The target is an RNA-binding S4 domain-containing protein from bacteria, and the sequence shown may be one domain of a longer protein. S4 domains are small modules that commonly bind structured RNA. The binder is a nanobody, a single antibody domain that reaches its target mainly through three loops, CDR1 to CDR3. Structures and outcomes alike were computed: a model's judgment of each interface, not a binding assay, decided how a design fared.

Target sequence: MQFKLDGEEFITLQSLLKVAGLSDTGGGAKVAITGGEVKVDGEVELRRGKKIRAGQKVSFAGEEIEVLA

Starting design sequence: QVQLQESGGGLVQAGGSLRLSCTASGRTDSIDIMGWFRQAPGKEREFVATVFTFDGDTDYADSVKGRFTISRDNAKNTVYLQMNSLKPEDTAVYYCAAGEYYGGRRASRFQYWGQGTQVTVSS

Modelled complex:
């Protein structure tokens, strides 16, 4: 699936999971990230506030989000 | 649902200071970002400042950098806007805003809004 930044510089990792519908609530996104279940460009990311920019890919629970400009 | 309540607006002379407060209630654990917008008569609502709830990182419009400071009290679910060195150009209704996610600086990207508090800066 894809997320378009639409002129913004970044989206935070926690926000991306919430807006993509991969987490039921902010609490679910927090647990997934801090629990090591989320990868950014193939590497585990533990920071909820990690800035995700155009060209990056986020994976969680068998889903992948490509972030576009 | 999230409800936002502003306070602290008023009339102040140029060069003066005001401190705005905004308290969030309801499902506040779902809020990633809180901040302030302002709207002068005949203008669109414009971005002023934001703070992320999970790490405290801040962002400011260029027109207020160095004069305004946003801060958050996590225990009270309250954000503050300390406004120093006020100018007549800062006269506006100031709105507290909150978002469940960060989608940018545009007002349309924020889901919850307060009723607004008037700030008037006289010359």
């Amino acid at each position: 699936m894809q997320f378009k930044l639409d002129g913004e510089e970044f989206i935070t990792l926690q926000s991306l999971l919430k807006v993509a519908g991969l987490s039921d609530t902010g609490g679910g996104a927090k647990v997934a990230i801090t629990g090591g279940e989320v990868k950014v460009d193939g590497e585990v990311e533990l920071r909820r506030g990690k800035k995700i920019r155009a060209g990056q890919k986020v994976s969680f629970a068998g889903e992948e989000i490509e972030v576009l400009a | 649902q999230v409800q936002l309540q502003e306070s602290g607006g008023g009339l102040v002379q140029a060069g003066g200071s005001l401190r705005l407060s905004c308290t969030a209630s309801g499902r506040t654990d779902s809020i990633d970002i809180m901040g302030w917008f302002r709207q002068a008569p005949g203008k669109e609502r414009e971005f002023v400042a934001t703070v992320f709830t999970f790490d405290g990182d801040t962002d400011y419009a260029d027109s207020v950098k160095g004069r305004f400071t946003i801060s958050r009290d996590n225990a009270k679910n309250t954000v503050y806007l300390q406004m120093n060195s006020l100018k007549p150009e800062d006269t506006a209704v100031y709105y507290c805003a909150a978002g469940e996610y960060y989608g940018g600086r545009r007002a349309s990207r924020f889901q919850y809004w307060g009723q607004g508090t008037q700030v008037t800066v006289s010359s």

Residues are numbered sequentially along each chain, not by an antibody scheme. The site on the target combines a helix carrying Gln14, Ser15, Lys18 and Val19 with loops that include Asp6, Glu8, Phe10, Thr12, Arg48, Gly49 and Lys51. It therefore offers acidic, basic and greasy patches close together. In the starting design, the binder's Asp32 (CDR1) paired with Lys18, Phe52 and Phe54 (CDR2) lay against the Thr12 and Arg48 region, and Arg106 and Arg109 (CDR3) met the acidic loop. This design was the first template.

## D32Q + R109N

This pair of replacements, one in CDR1 and one in CDR3, was expected to hurt binding, so the starting design remained the template. Asp32 had formed a salt bridge with the target's Lys18 and hydrogen bonds to Gln14 and Ser15, while Arg109 had formed a salt bridge with Asp6. Gln and Asn are both neutral, so the likely cost was lost charge pairing at one or both ends of the site. The new contacts could not be modelled with confidence, and the two effects cannot be separated.

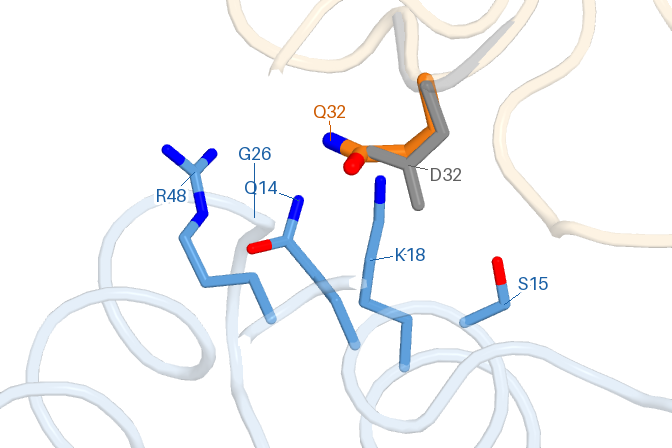
D32Q, with the old side chain in gray, the new one in orange and target residues including Gln14, Ser15 and Lys18 in blue, laid onto the earlier design's pose. These views use one predicted model apiece and draw its polar contacts as dashes; the description keeps to bonds found in a majority of the models.

## F54Y + G103W + R105K

Together, these CDR2 and CDR3 replacements gave a large predicted gain in affinity, and all three were carried into the new template. Gly103 and Arg105 had made little contact beyond grazing the target's Glu8. Trp103 now packed on Phe3, Leu5, Glu8 and Ile11, and its side chain hydrogen-bonded to the backbone of Leu5. Lys105 made a backbone hydrogen bond to Glu8, and Tyr54 lay against Gln14 and Arg48. A large aromatic side chain plausibly suits this greasy patch, but the trial does not show how much each replacement contributed.

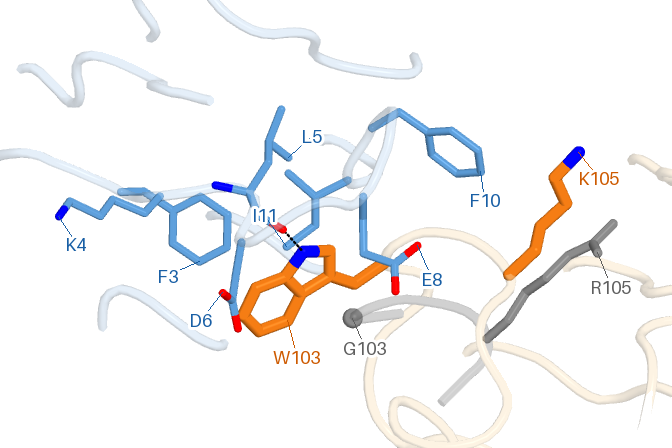
G103W and R105K beside the target's Phe3, Leu5, Glu8, Phe10 and Ile11.

## Y101D

A single replacement in CDR3, Y101D was expected to help, and it joined the template. Tyr101 had packed on the target's Ser15, Lys18 and Val19. Asp101 kept the contact with Ser15 and formed a salt bridge with Lys18, so an acidic side chain probably suits this basic spot better than a neutral ring. Nearby, Tyr102 gained a backbone hydrogen bond to Thr12 and Lys105 packed on Phe10, while Ser30 lost its backbone hydrogen bond to Lys18.

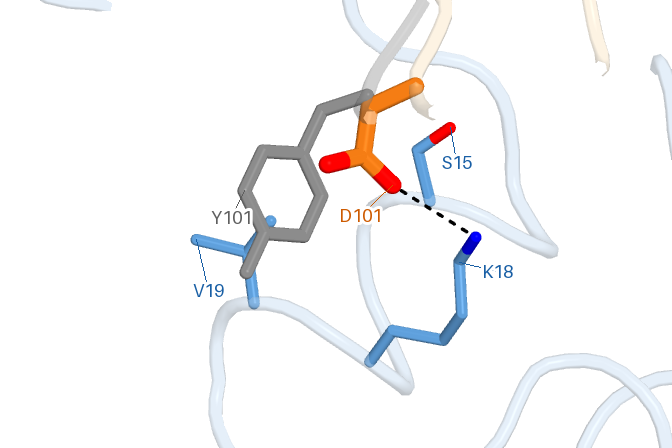
Y101D near the target's Ser15, Lys18 and Val19.

## Y54F + W103G + G104P

The model predicted a large loss for this trio, and the template did not change. Tyr54 had packed on the target's Gln14 and Arg48, Trp103 had filled the patch around Phe3, Leu5 and Ile11, and Gly104 had shared a backbone-to-backbone hydrogen bond with Phe10. Replacing Trp with Gly removes the whole side chain, which probably gave up much of the greasy contact. No reliable pose emerged for the variant, so the shares of the other two replacements are unknown.

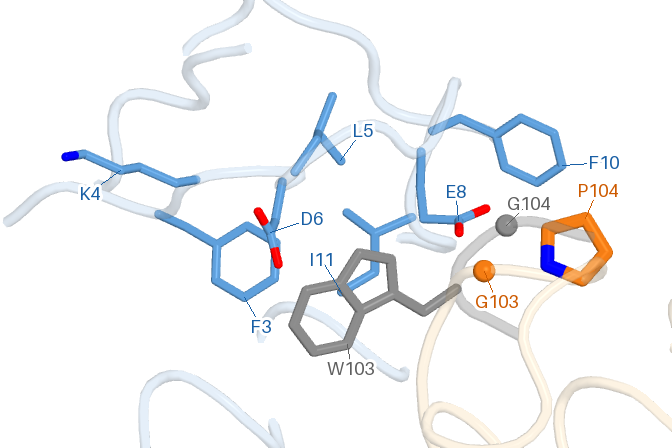
W103G and G104P near the target's Phe3, Leu5, Glu8, Phe10 and Ile11.

## K105R + R106K

Swapping these neighboring basic residues in CDR3 was expected to reduce affinity sharply, and the template stood. Arg105 kept the backbone hydrogen bond to the target's Glu8 but lost the packing on Phe10. Lys106 still touched Gly7 and Glu8, yet the salt bridge with Glu8 and the side-chain hydrogen bond to the backbone of Gly7 were gone. Asp59 in CDR2 also lost its salt bridge with Lys51. Since both replacements preserve positive charge, the loss more likely reflects side-chain shape and the contacts it allowed.

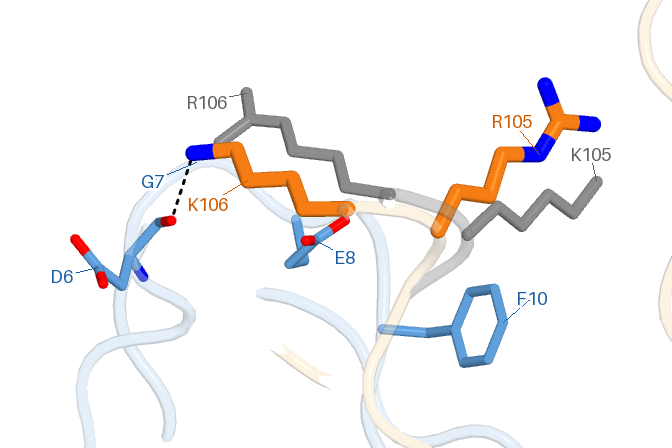
K105R and R106K against the target's Asp6, Gly7, Glu8 and Phe10.

## K105R

Alone, K105R still brought a large predicted loss, and Lys105 stayed in the template. The backbone hydrogen bond to the target's Glu8 survived, as expected for a bond that does not use the side chain. What disappeared was the packing on Phe10. That is the only change the contacts show, and it seems small beside the size of the predicted drop, so much of this result remains unexplained.

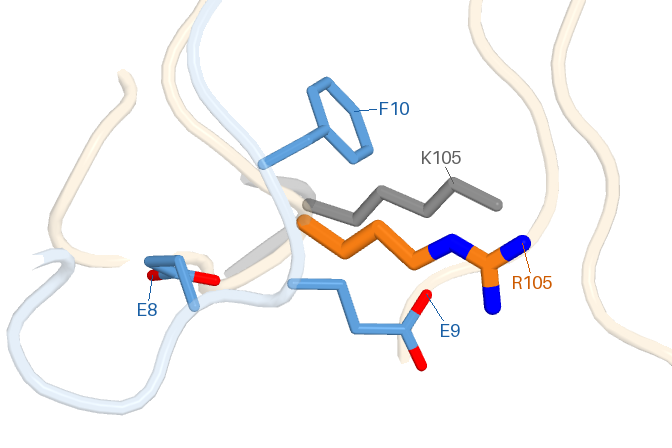
K105R near the target's Glu8 and Phe10.

## Y54W + G104M + R109N

These three replacements were expected to hurt binding badly, leaving the template as it was. Tyr54 had packed on the target's Gln14 and Arg48, and Gly104 had paired backbone to backbone with Phe10. Arg109 had made salt bridges with both Asp6 and Glu8. Asn109 cannot supply that positive charge, a probable part of the cost. With no dependable pose for the variant, the effects of the bulkier Trp54 and Met104 could not be told apart from it.

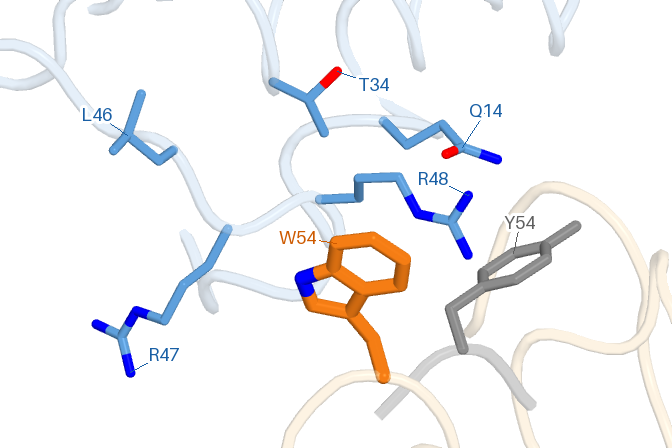
Y54W near the target's Gln14 and Arg48.

## D59Y + Y102H + R109N

A steep fall in affinity was predicted for this set, and none of it was kept. Asp59 had formed a salt bridge with the target's Lys51. Tyr102 had packed on Phe10 and Thr12 while its backbone bonded to Thr12 and Ser15, and Arg109 had paired with Asp6 and Glu8. D59Y and R109N each remove a charge that had an opposite partner on the target, which may explain some of the loss. The variant's own contacts were not resolved, and Y102H may have added to the damage.

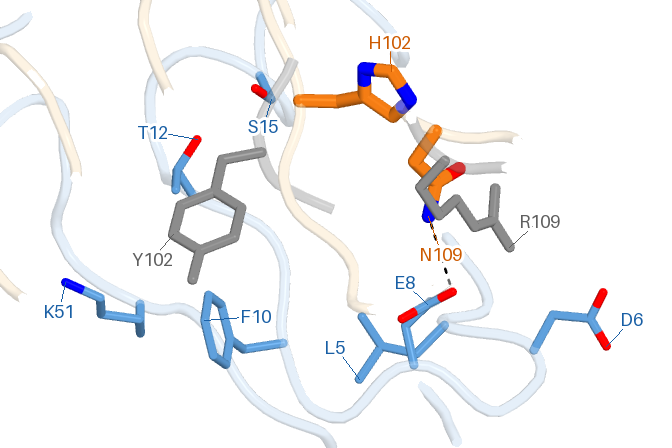
Y102H and R109N among the target's Asp6, Glu8, Phe10, Thr12 and Ser15.

## F52S + G104N + R109N

This combination was also expected to reduce affinity by a wide margin, and the template was unchanged. Phe52 had packed on the target's Arg48 and Gly49, Gly104 had held its backbone pairing with Phe10, and Arg109 had engaged Asp6 and Glu8. Ser is much smaller and more polar than Phe, so F52S probably gave up packing. The model settled on no clear pose, and the loss cannot be divided among the three.

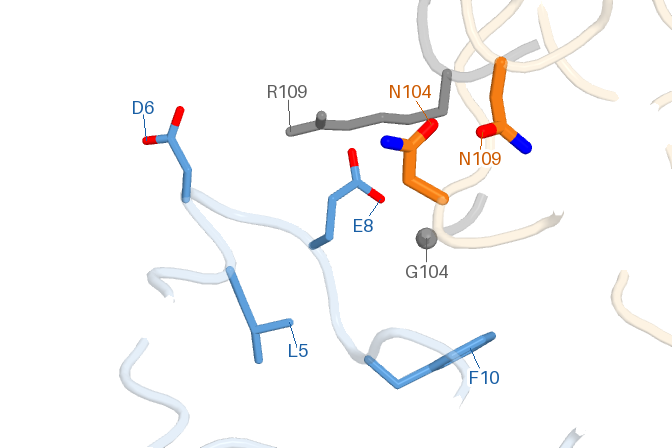
G104N and R109N near the target's Asp6, Glu8 and Phe10.

## F52M + Y54F + W103G

For these replacements the prediction was a large loss, so Phe52, Tyr54 and Trp103 all stayed. The two CDR2 residues had lain against the target's Arg48, with Phe52 also touching Gly49 and Tyr54 touching Gln14. Trp103 had covered Phe3, Leu5, Glu8 and Ile11. Met and Phe are still greasy, whereas Gly offers no side chain at all, making W103G a likely contributor. That remains an inference, because the variant's pose was uncertain.

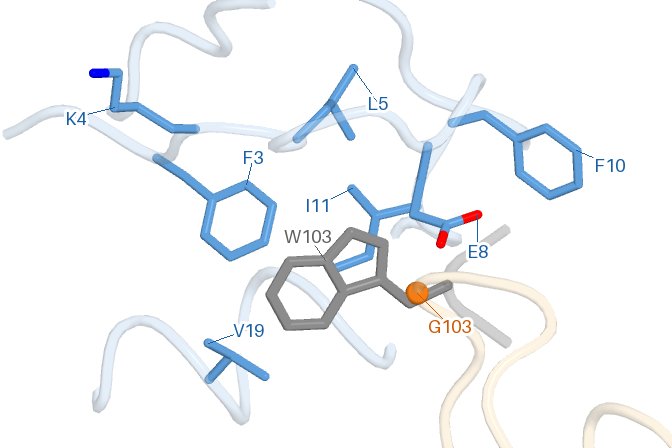
W103G facing the target's Phe3, Leu5, Glu8 and Ile11.

## I31T + K105R

Adding I31T in CDR1 to K105R was expected to hurt binding strongly, and neither was adopted. Ile31 had no lasting contact with the target, while Lys105 had packed on Phe10 and made a backbone hydrogen bond to Glu8. K105R had already brought a large predicted loss by itself on this template, so it could account for the result. Whether I31T mattered is unclear, as the modelled pose was not trustworthy.

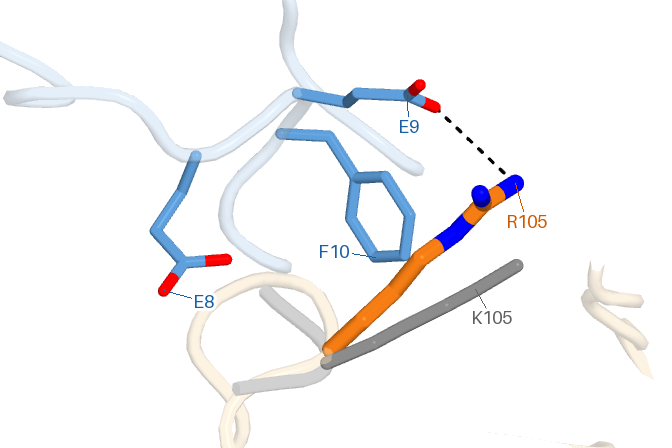
K105R beside the target's Glu8 and Phe10.

## R106K + A107P

The outcome for this CDR3 pair was a large predicted loss, and the template held. Lys106 kept its packing on the target's Glu8 and gained a backbone hydrogen bond to it, but lost Arg106's salt bridge with Glu8 and side-chain bond to the backbone of Gly7. Position 107 made no lasting contact before or after. Proline is rigid, so it may have disturbed the loop without touching the target; the trial cannot separate that from the change at 106.

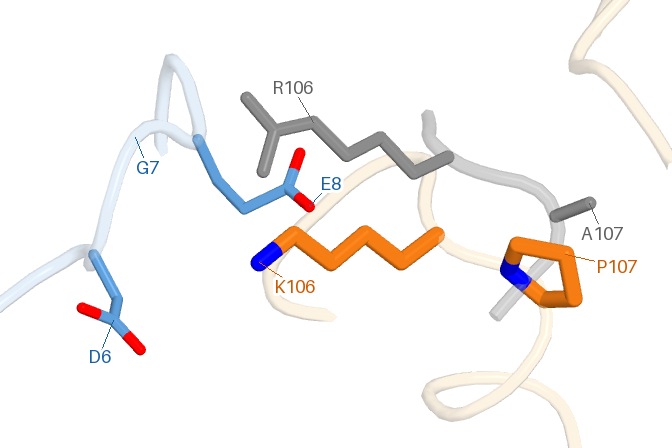
R106K and A107P near the target's Asp6, Gly7 and Glu8.

## D32L + Y102R + W103H

These replacements were expected to cut affinity heavily, and the template was retained. Asp32 had hydrogen-bonded to the target's Gln14 and formed a salt bridge with Lys18. Tyr102 had packed on Phe10 and Thr12, and Trp103 had covered the greasy patch from Phe3 to Ile11. Leu cannot pair with a lysine's charge, one plausible source of the loss. His is also smaller than Trp, but no firm pose was available to weigh the three changes.

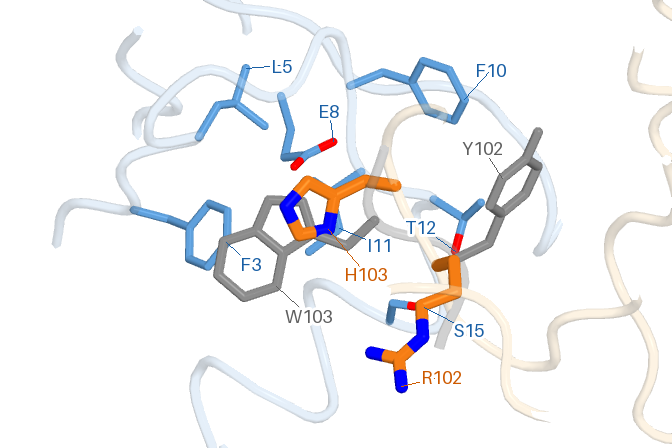
Y102R and W103H near the target's Phe3, Leu5, Phe10, Ile11 and Thr12.

## Y54F + W103G

With only these two replacements, affinity was again expected to drop sharply, and both original residues remained. Tyr54 had packed on the target's Gln14 and Arg48; Trp103 had packed on Phe3, Leu5, Glu8 and Ile11 and bonded to the backbone of Leu5. Y54F removes just a hydroxyl, while W103G removes a large aromatic side chain, so the latter probably cost more. No variant tested either one alone, and this one gave no reliable pose.

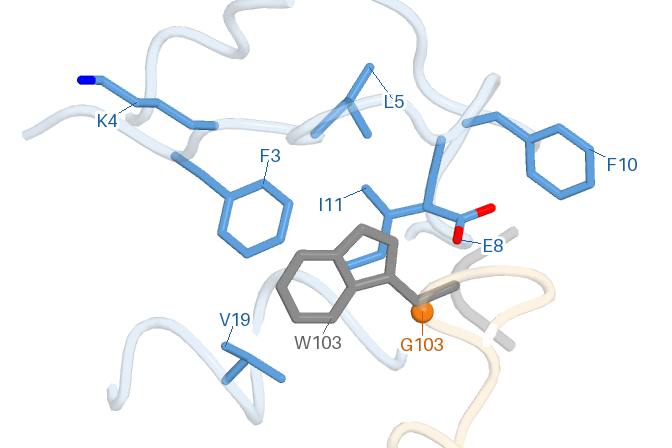
W103G near the target's Phe3, Leu5, Glu8 and Ile11.

## D32N

Changing Asp32 to its neutral, similarly sized relative was expected to hurt a great deal, and Asp32 was kept. The salt bridge with the target's Lys18 and the hydrogen bond to Gln14 both vanished, and Asn32 bonded to Arg48 instead. Glu100 formed a salt bridge with Lys18 in place of its backbone hydrogen bond, and Asp101 packed on the same lysine. These shifts evidently did not compensate in the model, which suggests that the negative charge at 32 was important.

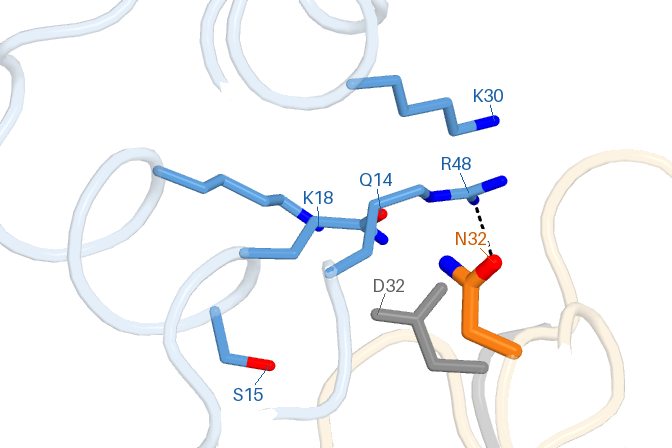
D32N near the target's Gln14, Lys18 and Arg48.

## G104N

As a lone replacement in CDR3, G104N carried a large predicted loss, and Gly104 stayed in the template. Its contribution had been a backbone-to-backbone hydrogen bond with the target's Phe10. Asn adds a side chain where Gly has none, and the extra bulk may not have fitted so close to the target. The variant's pose was too uncertain to show whether the backbone bond survived.

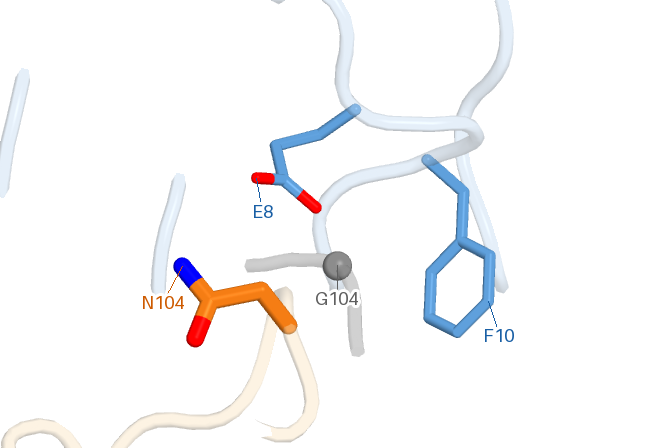
G104N near the target's Glu8 and Phe10.

## F52L + K105R

This pairing of CDR2 and CDR3 replacements was expected to enhance affinity greatly, and both entered the template. Leu52 only grazed the target's Gly49, where Phe52 had packed on Arg48 and Gly49. Tyr54, however, now packed on Gly49 as well, and its side chain hydrogen-bonded to the backbone of Arg48 and Gly49. The smaller Leu may have left Tyr54 room to do so. Arg105 kept both the backbone bond to Glu8 and the packing on Phe10, unlike when K105R was made alone. Tyr102 lost one backbone bond to Thr12. F52L was not tested alone, so the gain belongs to the pair.

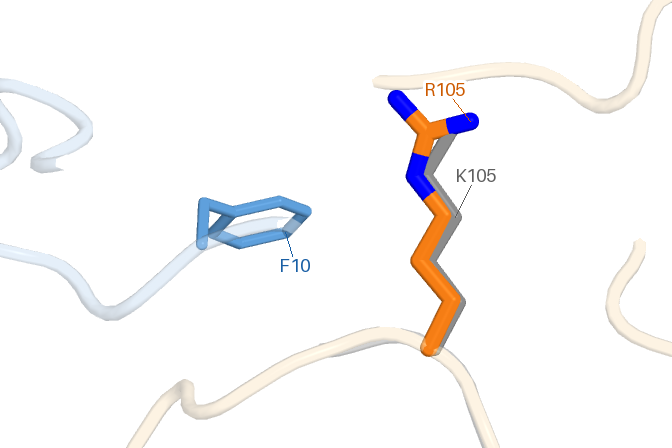
K105R beside the target's Phe10.

The best design overall was this last one. It differed from the starting design by F52L, F54Y, Y101D and G103W, with position 105 back to its original Arg, and its predicted gain over the start was large.

Final design sequence: QVQLQESGGGLVQAGGSLRLSCTASGRTDSIDIMGWFRQAPGKEREFVATVLTYDGDTDYADSVKGRFTISRDNAKNTVYLQMNSLKPEDTAVYYCAAGEDYWGRRASRFQYWGQGTQVTVSS

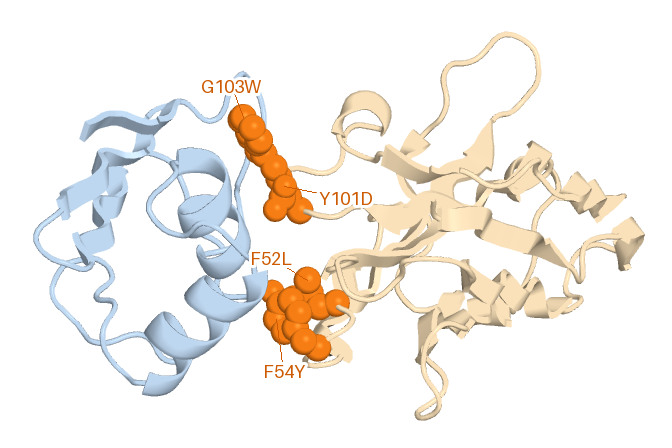
The whole final complex, with the target in pale blue, the binder in pale orange and the side chains that differ from the start as orange spheres.

## What this target wants from a binder

The predictions favor acidic side chains facing the target's Lys18. Asp32 has the firmest support, since even the neutral Asn was expected to cost much, and Asp101 was expected to improve on Tyr. Asp59 opposite Lys51 fits the same pattern, though it was replaced only in company.

The acidic loop at Asp6 and Glu8 calls for basic residues. Arg106 and Arg109 did this work, and every set that changed either was predicted to lose, but neither was tested alone. Lys at 106 kept the charge without keeping the salt bridge.

The patch formed by Phe3, Leu5 and Ile11 appears to want a large aromatic side chain, supplied by Trp103. Its arrival and its removals always came with other changes, so its own share is unproven. Tyr102 is likewise best kept for its contacts with Phe10 and Thr12, with the same doubt.

Gly104 is best left alone: Asn was costly by itself, and Pro and Met appeared only in losing sets. In CDR2, the predictions favor Tyr54 against Arg48 and Gly49, with Leu52 beside it. Position 105 depends on its surroundings, as Arg was expected to hurt beside Phe52 but formed part of a large gain with Leu52. It is therefore safer to judge 52 and 105 together than one at a time.